# Mutations in a nanobody against an Oxalobacteraceae thioesterase domain-containing protein

The target was a thioesterase domain-containing protein from Oxalobacteraceae.

Target sequence: MEKIKQQYEVGGREGSAPHFKALLGFERLESPEGSAIVELKLRQEHCNFKGTVHGGVVMTLIDVAGYWAGVKKDVSEHIASTVSMNCSFLRGTGLAQTTSLRAEAQITKRGRSMYFSTIKVYACPGGEMLASGQGVFSVAQPR

Starting nanobody, numbered sequentially rather than by an antibody scheme: QVQLVESGGGLVQPGRSLRLSCAASGYTIPGSYMAWYRQAPGKQRELVASIFSLGSTAYADSVKGRFTISRDNGKNTVYLQMNSLKPEDTAVYYCNVDNKDYWGQGTQVTVSS

This is the structural model for those sequences.
Amino acid sequence: MEKIKQQYEVGGREGSAPHFKALLGFERLESPEGSAIVELKLRQEHCNFKGTVHGGVVMTLIDVAGYWAGVKKDVSEHIASTVSMNCSFLRGTGLAQTTSLRAEAQITKRGRSMYFSTIKVYACPGGEMLASGQGVFSVAQPR
Amino acid sequence: QVQLVESGGGLVQPGRSLRLSCAASGYTIPGSYMAWYRQAPGKQRELVASIFSLGSTAYADSVKGRFTISRDNGKNTVYLQMNSLKPEDTAVYYCNVDNKDYWGQGTQVTVSS
Repeated sequence: MEKIKQQYEVGGREGSAPHFKALLGFERLESPEGSAIVELKLRQEHCNFKGTVHGGVVMTLIDVAGYWAGVKKDVSEHIASTVSMNCSFLRGTGLAQTTSLRAEAQITKRGRSMYFSTIKVYACPGGEMLASGQGVFSVAQPR
Repeated sequence: QVQLVESGGGLVQPGRSLRLSCAASGYTIPGSYMAWYRQAPGKQRELVASIFSLGSTAYADSVKGRFTISRDNGKNTVYLQMNSLKPEDTAVYYCNVDNKDYWGQGTQVTVSS
């Protein structure tokens, strides 16, 4: 579990094998300290048979944005693991009306070994909120 | 009750700038999704710029690099800085909060020689 998470939790490592980030195509945007903004340009591969964005894609954005809220954008050695997360799916969307998804995450509490994030996922254009969630992340400490 | 008051429009020559304001009352702007729309005669209202709850922004392709949305939480006001104006930017400009069906009178922007 933890070794698999290391491969997917910090994007932008040069020379690495293809990553889940590259597979799904999400990118981190500039954001204030203690936050993260993640954008995903929608493709057919993100949708289910009915043309609706798969709930797993939305959950991935919640996980990644929540995790990245506690990690500086250019730091490749920061290791954290998802402890728990929840998602409330408020509305579906698809390629007919939405070109990208934007997840916004903000730290609500930072402790010594854990941090807590809240996340909102929006459809673009139009800014409709698709989902909201919370995440808890543990930070690896040196022994 | 919610009121949105747009201001700052006017008649300007191409290449000039305008700054629009949207003052809100009866609604708290901090932490809200805010957007600017515009509507030219005989056309549907179109999204121009958005500012999300954490301050990230998004723009219509036709205005990227020229327009900047911002807000002043202390004044409960959202702004649209419009630079390098073109005749195609001529429209009535409206602000909107949280995608609700509340609209002000708008502010007219006319870009003409």

All structures and binding effects here were computed, not measured, and may be mistaken.

## Step 1: Phe52Arg

Phe52Arg, in the binder's CDR2, came out far behind the starting design in the prediction. The phenylalanine had rested against the target's Arg102, Tyr122 and Cys124, whereas the mutant could not be placed reliably on the target. Trading an aromatic ring for a positive charge near Arg102 probably cost packing and added repulsion.

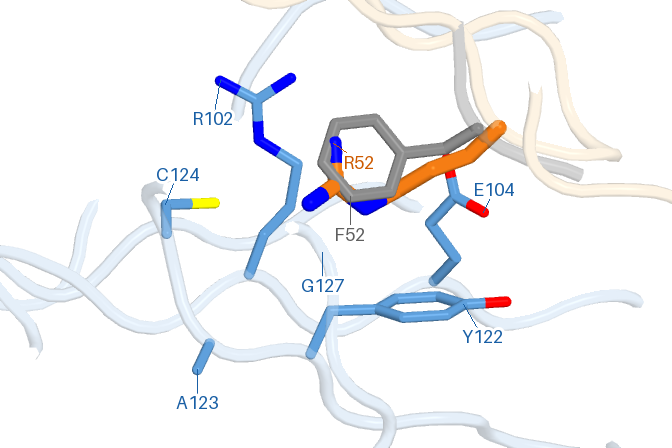
Phe52Arg overlaid on the earlier pose, with the old side chain gray, the new one orange and target residues, including Arg102, Tyr122 and Cys124, blue. Each close-up shows one of several predicted models, with close polar atoms joined by dashes; a bond that most other predictions lack is treated as absent in the text.

## Step 2: Gly55Thr

Gly55Thr, also made in the starting design's CDR2, was predicted to diminish binding sharply. The glycine had only grazed the target's Glu104, and threonine left the binding pose uncertain. So slight a contact did not explain the loss; the loop may have needed glycine's small size or backbone freedom.

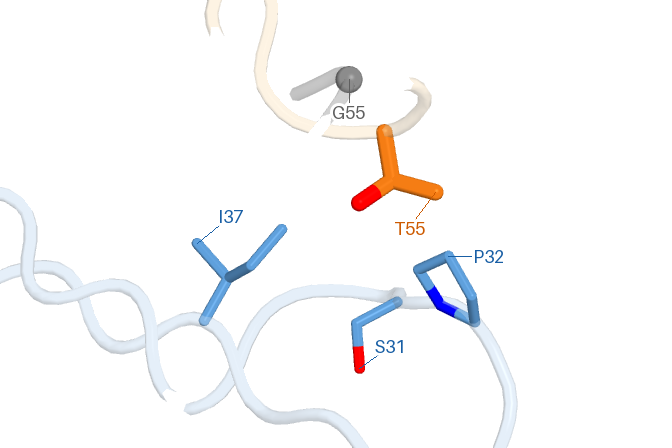
Gly55Thr overlaid on the earlier pose, near target residues Ser31, Pro32 and Ile37.

## Step 3: Gly55Tyr

The prediction put Gly55Tyr far behind the starting design too, with no dependable complex to inspect. Since both a small branched side chain and a large aromatic one fared badly, the likely problem was the loss of glycine itself, which can adopt turn conformations that strain other residues.

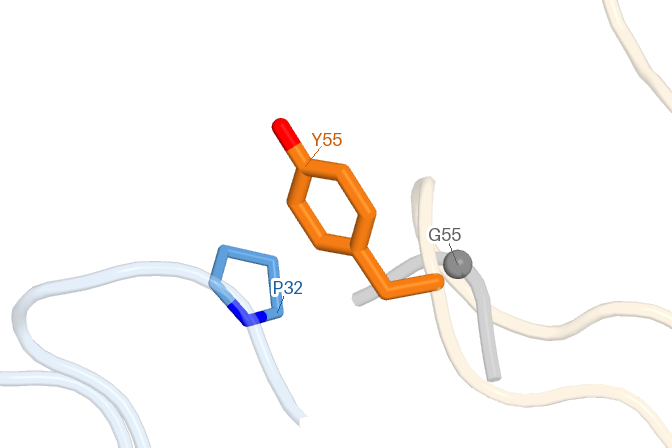
Gly55Tyr overlaid on the earlier pose, beside the target's Pro32.

## Step 4: Ser56Leu

Ser56Leu in CDR2 greatly diminished predicted binding. The serine had lain against the target's Ile37 and hydrogen-bonded to Arg102 and Glu104, while the leucine variant had no convincing pose. Leucine might have suited Ile37, but it probably put too much nonpolar bulk beside the two charged residues.

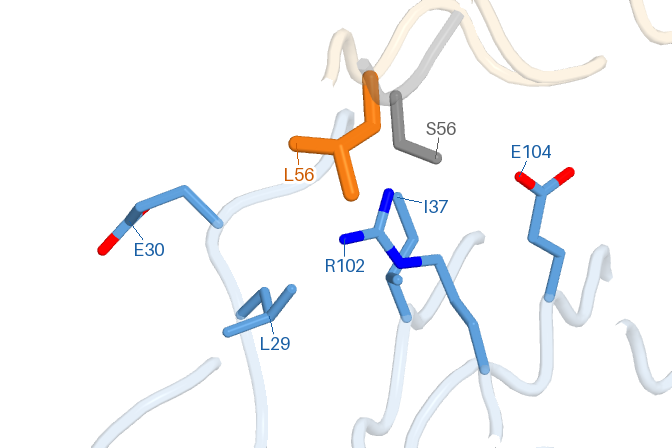
Ser56Leu with target residues Leu29, Ile37, Arg102 and Glu104.

## Step 5: Phe52Ala

With Phe52Ala, the binder fell far behind the starting design in the prediction. The mutation removed the ring that had covered the target's Arg102, Tyr122 and Cys124, and no reliable arrangement emerged. A methyl group was presumably too small to span that surface.

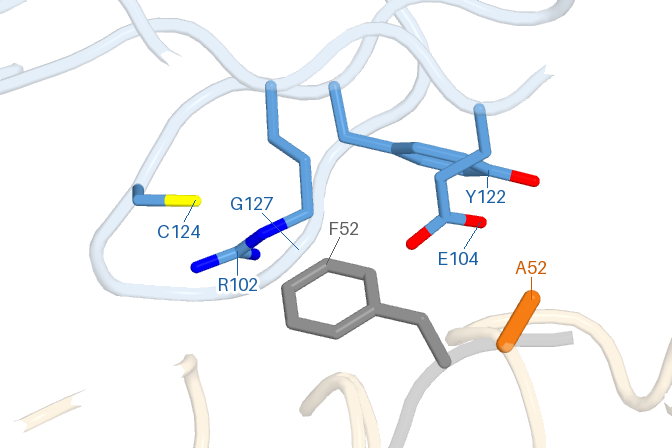
Phe52Ala with target residues Arg102, Tyr122 and Cys124.

## Step 6: Phe52Trp

Phe52Trp was predicted to diminish binding severely, so the starting design remained the best design so far. The modelled complex was too uncertain to show whether the contacts with the target's Arg102, Tyr122 and Cys124 survived. Aromatic character alone seemed insufficient, perhaps because the broader indole fitted poorly where a single ring had sat.

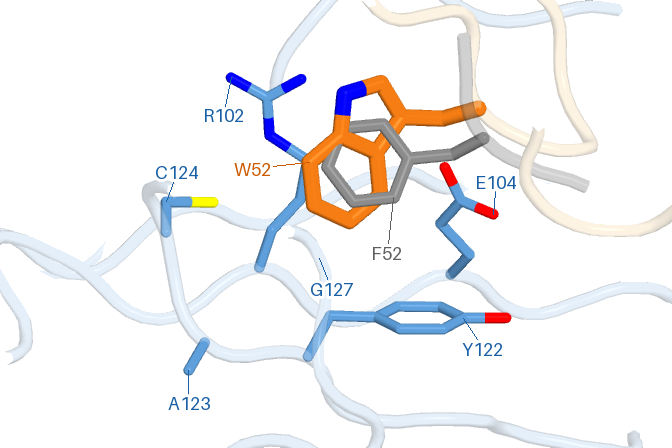
Phe52Trp among target residues Arg102, Glu104, Tyr122 and Cys124.

## Step 7: Phe52Tyr

Phe52Tyr came out ahead in the prediction and was carried forward. Tyrosine kept the packing against the target's Arg102, Tyr122 and Cys124 and extended it to Gly127, in the adjoining loop. The benefit probably came from preserving the six-membered ring while lengthening its reach with a hydroxyl, although no hydrogen bond from it appeared at this stage.

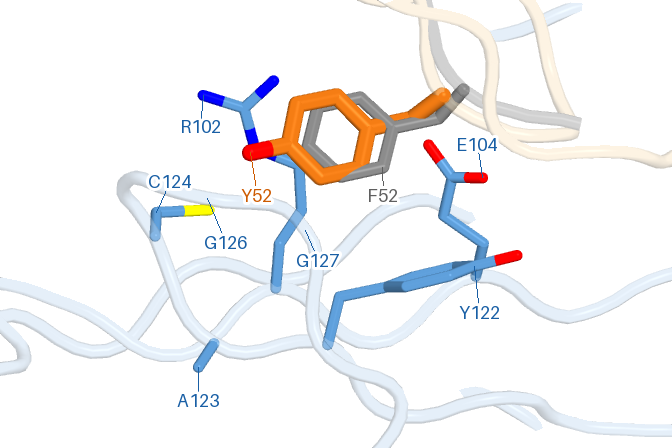
Phe52Tyr with target residues Arg102, Tyr122, Cys124 and Gly127.

## Step 8: Asn99Tyr

Asn99Tyr, in CDR3, landed far behind the Tyr52 design in the prediction. In that design the asparagine had hydrogen-bonded to the backbone of the target's Gly126 and Gly127; the mutant could not be positioned with confidence. A compact amide suits the exposed backbone of a glycine-rich loop, and tyrosine was probably too long to reproduce that geometry.

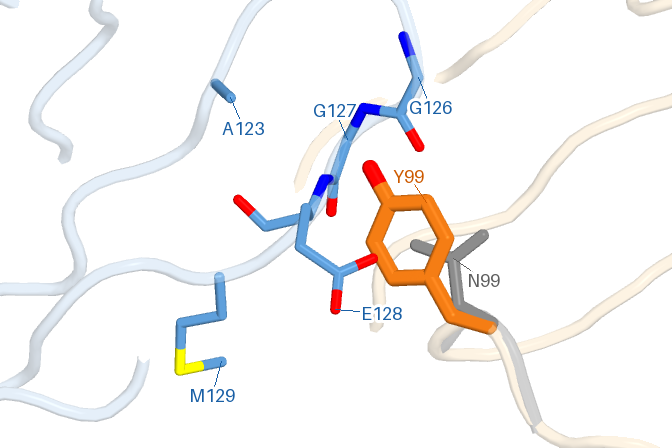
Asn99Tyr overlaid on the earlier pose, near target residues Gly126, Gly127 and Glu128.

## Step 9: Thr57His

The CDR2 mutation Thr57His was predicted to diminish binding and was not kept. The threonine's backbone had formed a hydrogen bond with the target's Arg102, but histidine made only glancing contact there. Because that bond involved the main chain, the new side chain may have acted indirectly, by shifting the local backbone.

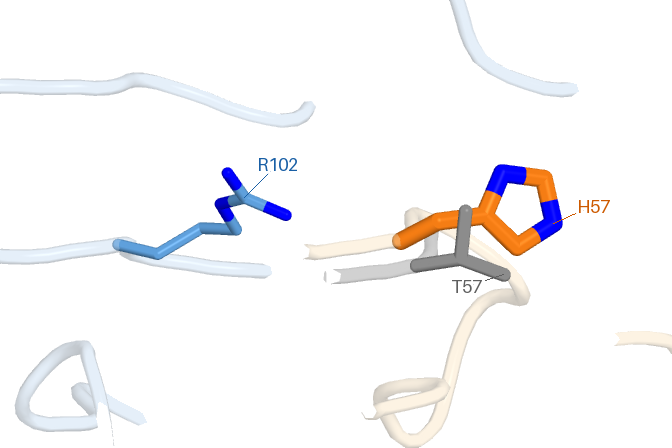
Thr57His beside the target's Arg102.

## Step 10: Ser56Glu

Ser56Glu came out far behind the best design so far in the prediction. Serine had packed against the target's Arg102 and hydrogen-bonded to both Arg102 and Glu104, whereas glutamate gave no trustworthy pose. A salt bridge to Arg102 was chemically possible, but the extra length and a like charge near Glu104 may have outweighed it.

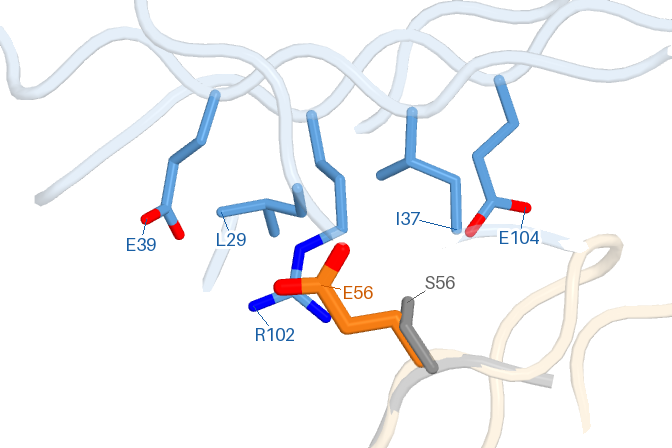
Ser56Glu overlaid on the earlier pose, with target residues Ile37, Glu39, Arg102 and Glu104.

## Step 11: Ser56Ala

Ser56Ala also diminished predicted binding by a wide margin. Alanine lacked the hydroxyl available to the target's Arg102 and Glu104, and the binder's placement became uncertain. Crowding could hardly explain this result, so the three replacements together suggested that position 56 needed to be both small and able to hydrogen-bond.

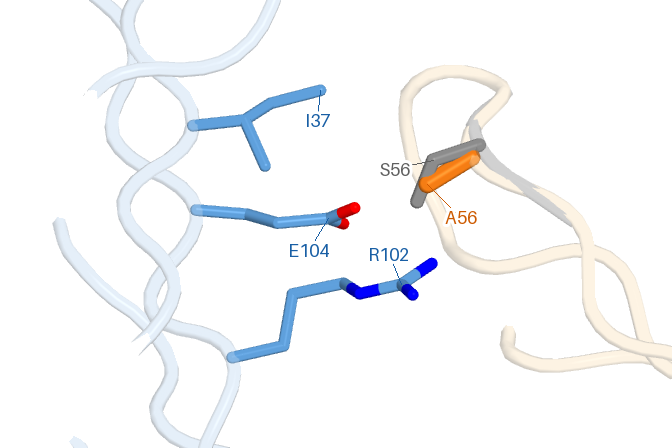
Ser56Ala overlaid on the earlier pose, with target residues Ile37, Arg102 and Glu104.

## Step 12: Tyr33Arg

In CDR1, Tyr33Arg put the binder far behind in the prediction, leaving Phe52Tyr as the only mutation retained to this point. Tyr33 had lain across the target's Gly126 and Gly127 and hydrogen-bonded to the Gly126 backbone. Arginine yielded no credible complex, probably because a flexible charged chain could not replace a flat ring against these glycines.

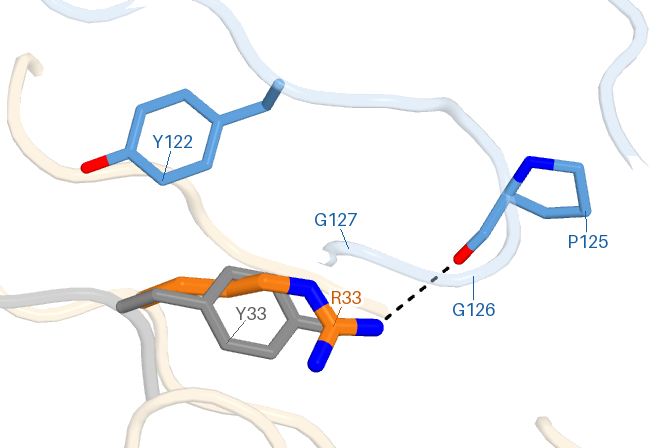
Tyr33Arg with target residues Pro125, Gly126 and Gly127.

## Step 13: Ser53Pro

Ser53Pro in CDR2 was predicted to boost binding greatly and joined Tyr52 in the best design so far. Serine had hydrogen-bonded to the target's Glu104 through both backbone and side chain. Proline gave up those bonds and instead packed against Glu104 and Tyr122.

Neighbouring contacts changed too. The binder's Tyr52 gained a hydrogen bond to the backbone of the target's Ala123, both Tyr52 and Ser56 stopped packing against the target's Arg102, and Ser56 lost its bond to Glu104. Proline may have stiffened CDR2 in a favorable shape, with the new contacts more than repaying the lost ones.

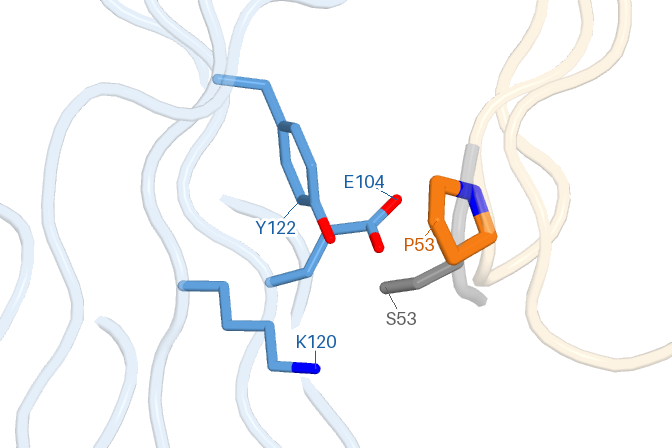
Ser53Pro with target residues Glu104, Lys120 and Tyr122.

## Step 14: Tyr52Trp

Tyr52Trp came out far behind the Pro53 design in the prediction and was dropped. Tryptophan still met the target's Tyr122, Cys124 and Gly127 and also reached Glu104, but the hydrogen bond to Ala123 disappeared. The binder's Pro53 lost its packing against Glu104, while framework residue Leu47 gained contact with the target's Pro125. As tryptophan had also trailed phenylalanine, its bulk probably mattered in addition to the missing bond.

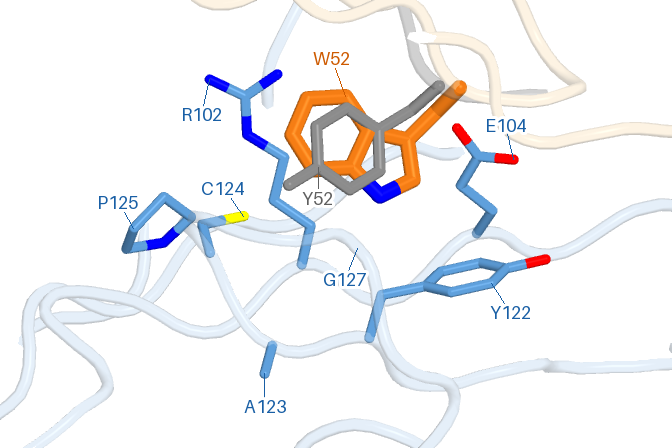
Tyr52Trp with target residues Glu104, Tyr122, Ala123, Cys124 and Gly127.

## Step 15: Ala58Tyr

Ala58Tyr, at the end of CDR2, boosted predicted binding and was kept alongside Tyr52 and Pro53. Alanine had scarcely reached the target's Arg102 and Cys124. Tyrosine settled against Cys124 and Pro125, and the binder's Tyr52 regained its packing with Arg102. Aromatic rings pair well with proline, so the gain plausibly came from covering nonpolar surface that alanine had left open.

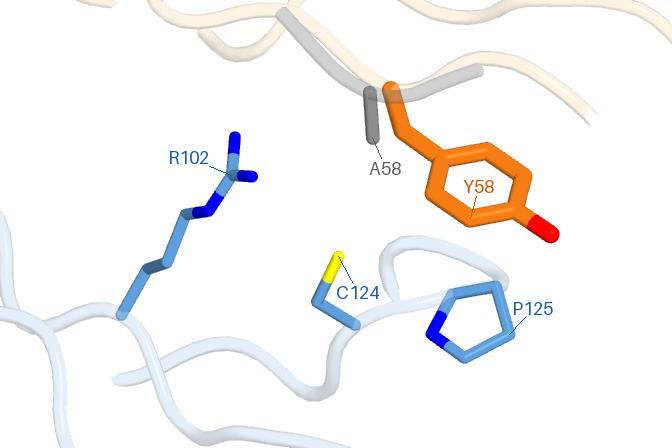
Ala58Tyr with target residues Arg102, Cys124 and Pro125.

## Step 16: Leu54Thr

The prediction placed Leu54Thr, in CDR2, far behind the Tyr58 design. Leucine had nestled against the target's Ile37, Glu104 and Gln106, with its backbone hydrogen-bonded to Glu104. No reliable pose was found with threonine, which was probably too short and polar to cover Ile37 and the aliphatic parts of the other two side chains.

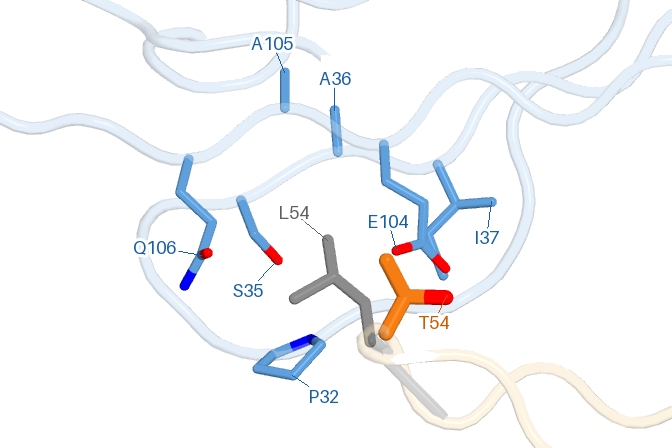
Leu54Thr overlaid on the earlier pose, near target residues Ile37, Glu104 and Gln106.

## Step 17: Leu54Tyr

Leu54Tyr was likewise predicted to diminish binding steeply, and leucine stayed. The mutant complex was too doubtful to show what replaced the contacts with the target's Ile37, Glu104 and Gln106. With both a shorter and a longer side chain disfavored, this patch appeared to prefer leucine's intermediate size and aliphatic shape.

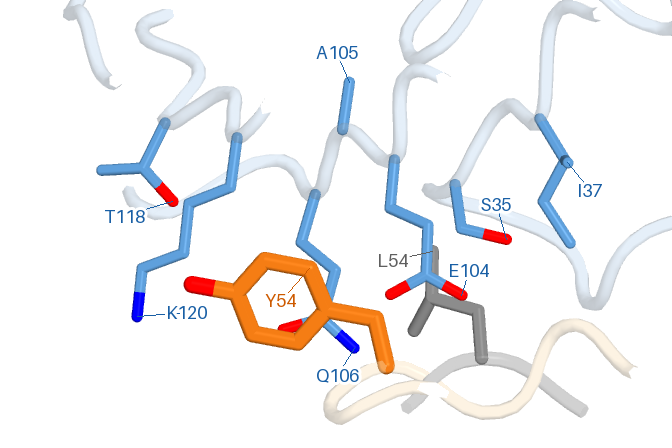
Leu54Tyr with target residues Ile37, Glu104, Gln106 and Lys120.

## Step 18: Tyr52Val

Tyr52Val came out far behind the best design so far in the prediction and was discarded. By then Tyr52 packed against the target's Arg102, Tyr122, Cys124 and Gly127 and hydrogen-bonded to the backbones of Ala123 and Gly127. Valine left the pose unresolved; although hydrophobic, it lacked a hydroxyl and presumably could not bridge those residues.

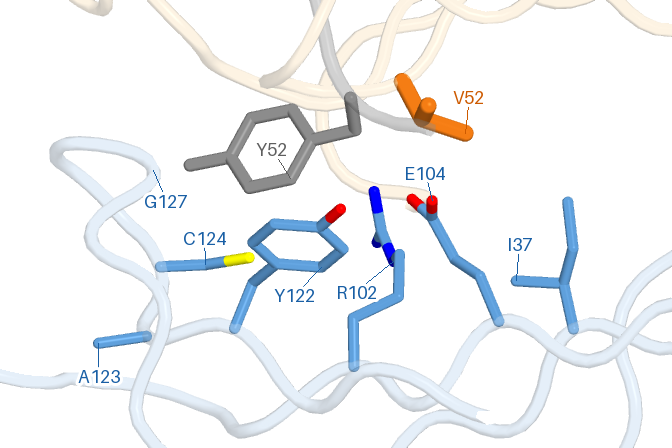
Tyr52Val with target residues Arg102, Tyr122, Ala123, Cys124 and Gly127.

## Phe52Tyr, Ser53Pro and Ala58Tyr together

The best design overall carried these three CDR2 mutations. It came out far ahead of the starting nanobody in the prediction, with a confidently modelled interface.

Final sequence: QVQLVESGGGLVQPGRSLRLSCAASGYTIPGSYMAWYRQAPGKQRELVASIYPLGSTYYADSVKGRFTISRDNGKNTVYLQMNSLKPEDTAVYYCNVDNKDYWGQGTQVTVSS

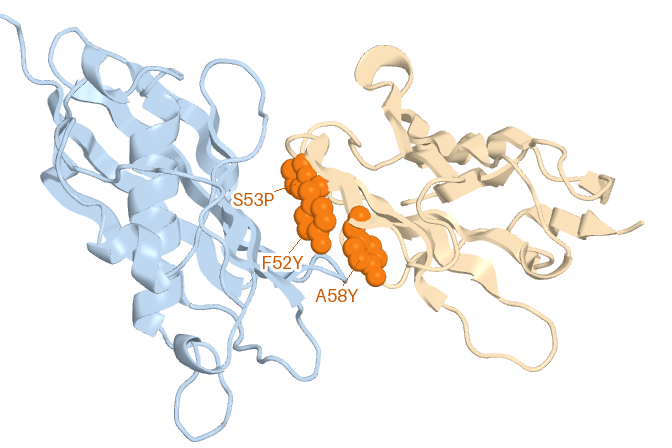
The final complex, with the target pale blue, the binder pale orange and the side chains changed by Phe52Tyr, Ser53Pro and Ala58Tyr as orange spheres.

## What the predictions favored

The predictions favored a binder whose CDR2 covered the target's strands around Ile37, Arg102, Glu104 and Tyr122, while CDR1 and CDR3 met its loop at Gly126 and Gly127. Binder position 52 did best with a single aromatic ring, tyrosine ahead of phenylalanine. Proline was preferred to serine at 53 despite the hydrogen bonds it gave up, leucine suited 54, and tyrosine at 58 extended the packing to the target's Pro125.

The polar contacts came largely from compact groups and backbone atoms. The binder's Ser56 and the main chain of Thr57 held the target's Arg102, while Tyr33 and Asn99 bonded to the backbone of the target's Gly126. These residues and the binder's Gly55 looked worth preserving, although positions 33, 57 and 99 were each tested with only one alternative.

The predictions disfavored arginine in place of the binder's rings at 33 and 52, smaller side chains or tryptophan at 52, threonine or tyrosine at 54 and 55, loss of the small hydroxyl-bearing side chain at 56, and the bulkier rings tried at 57 and 99.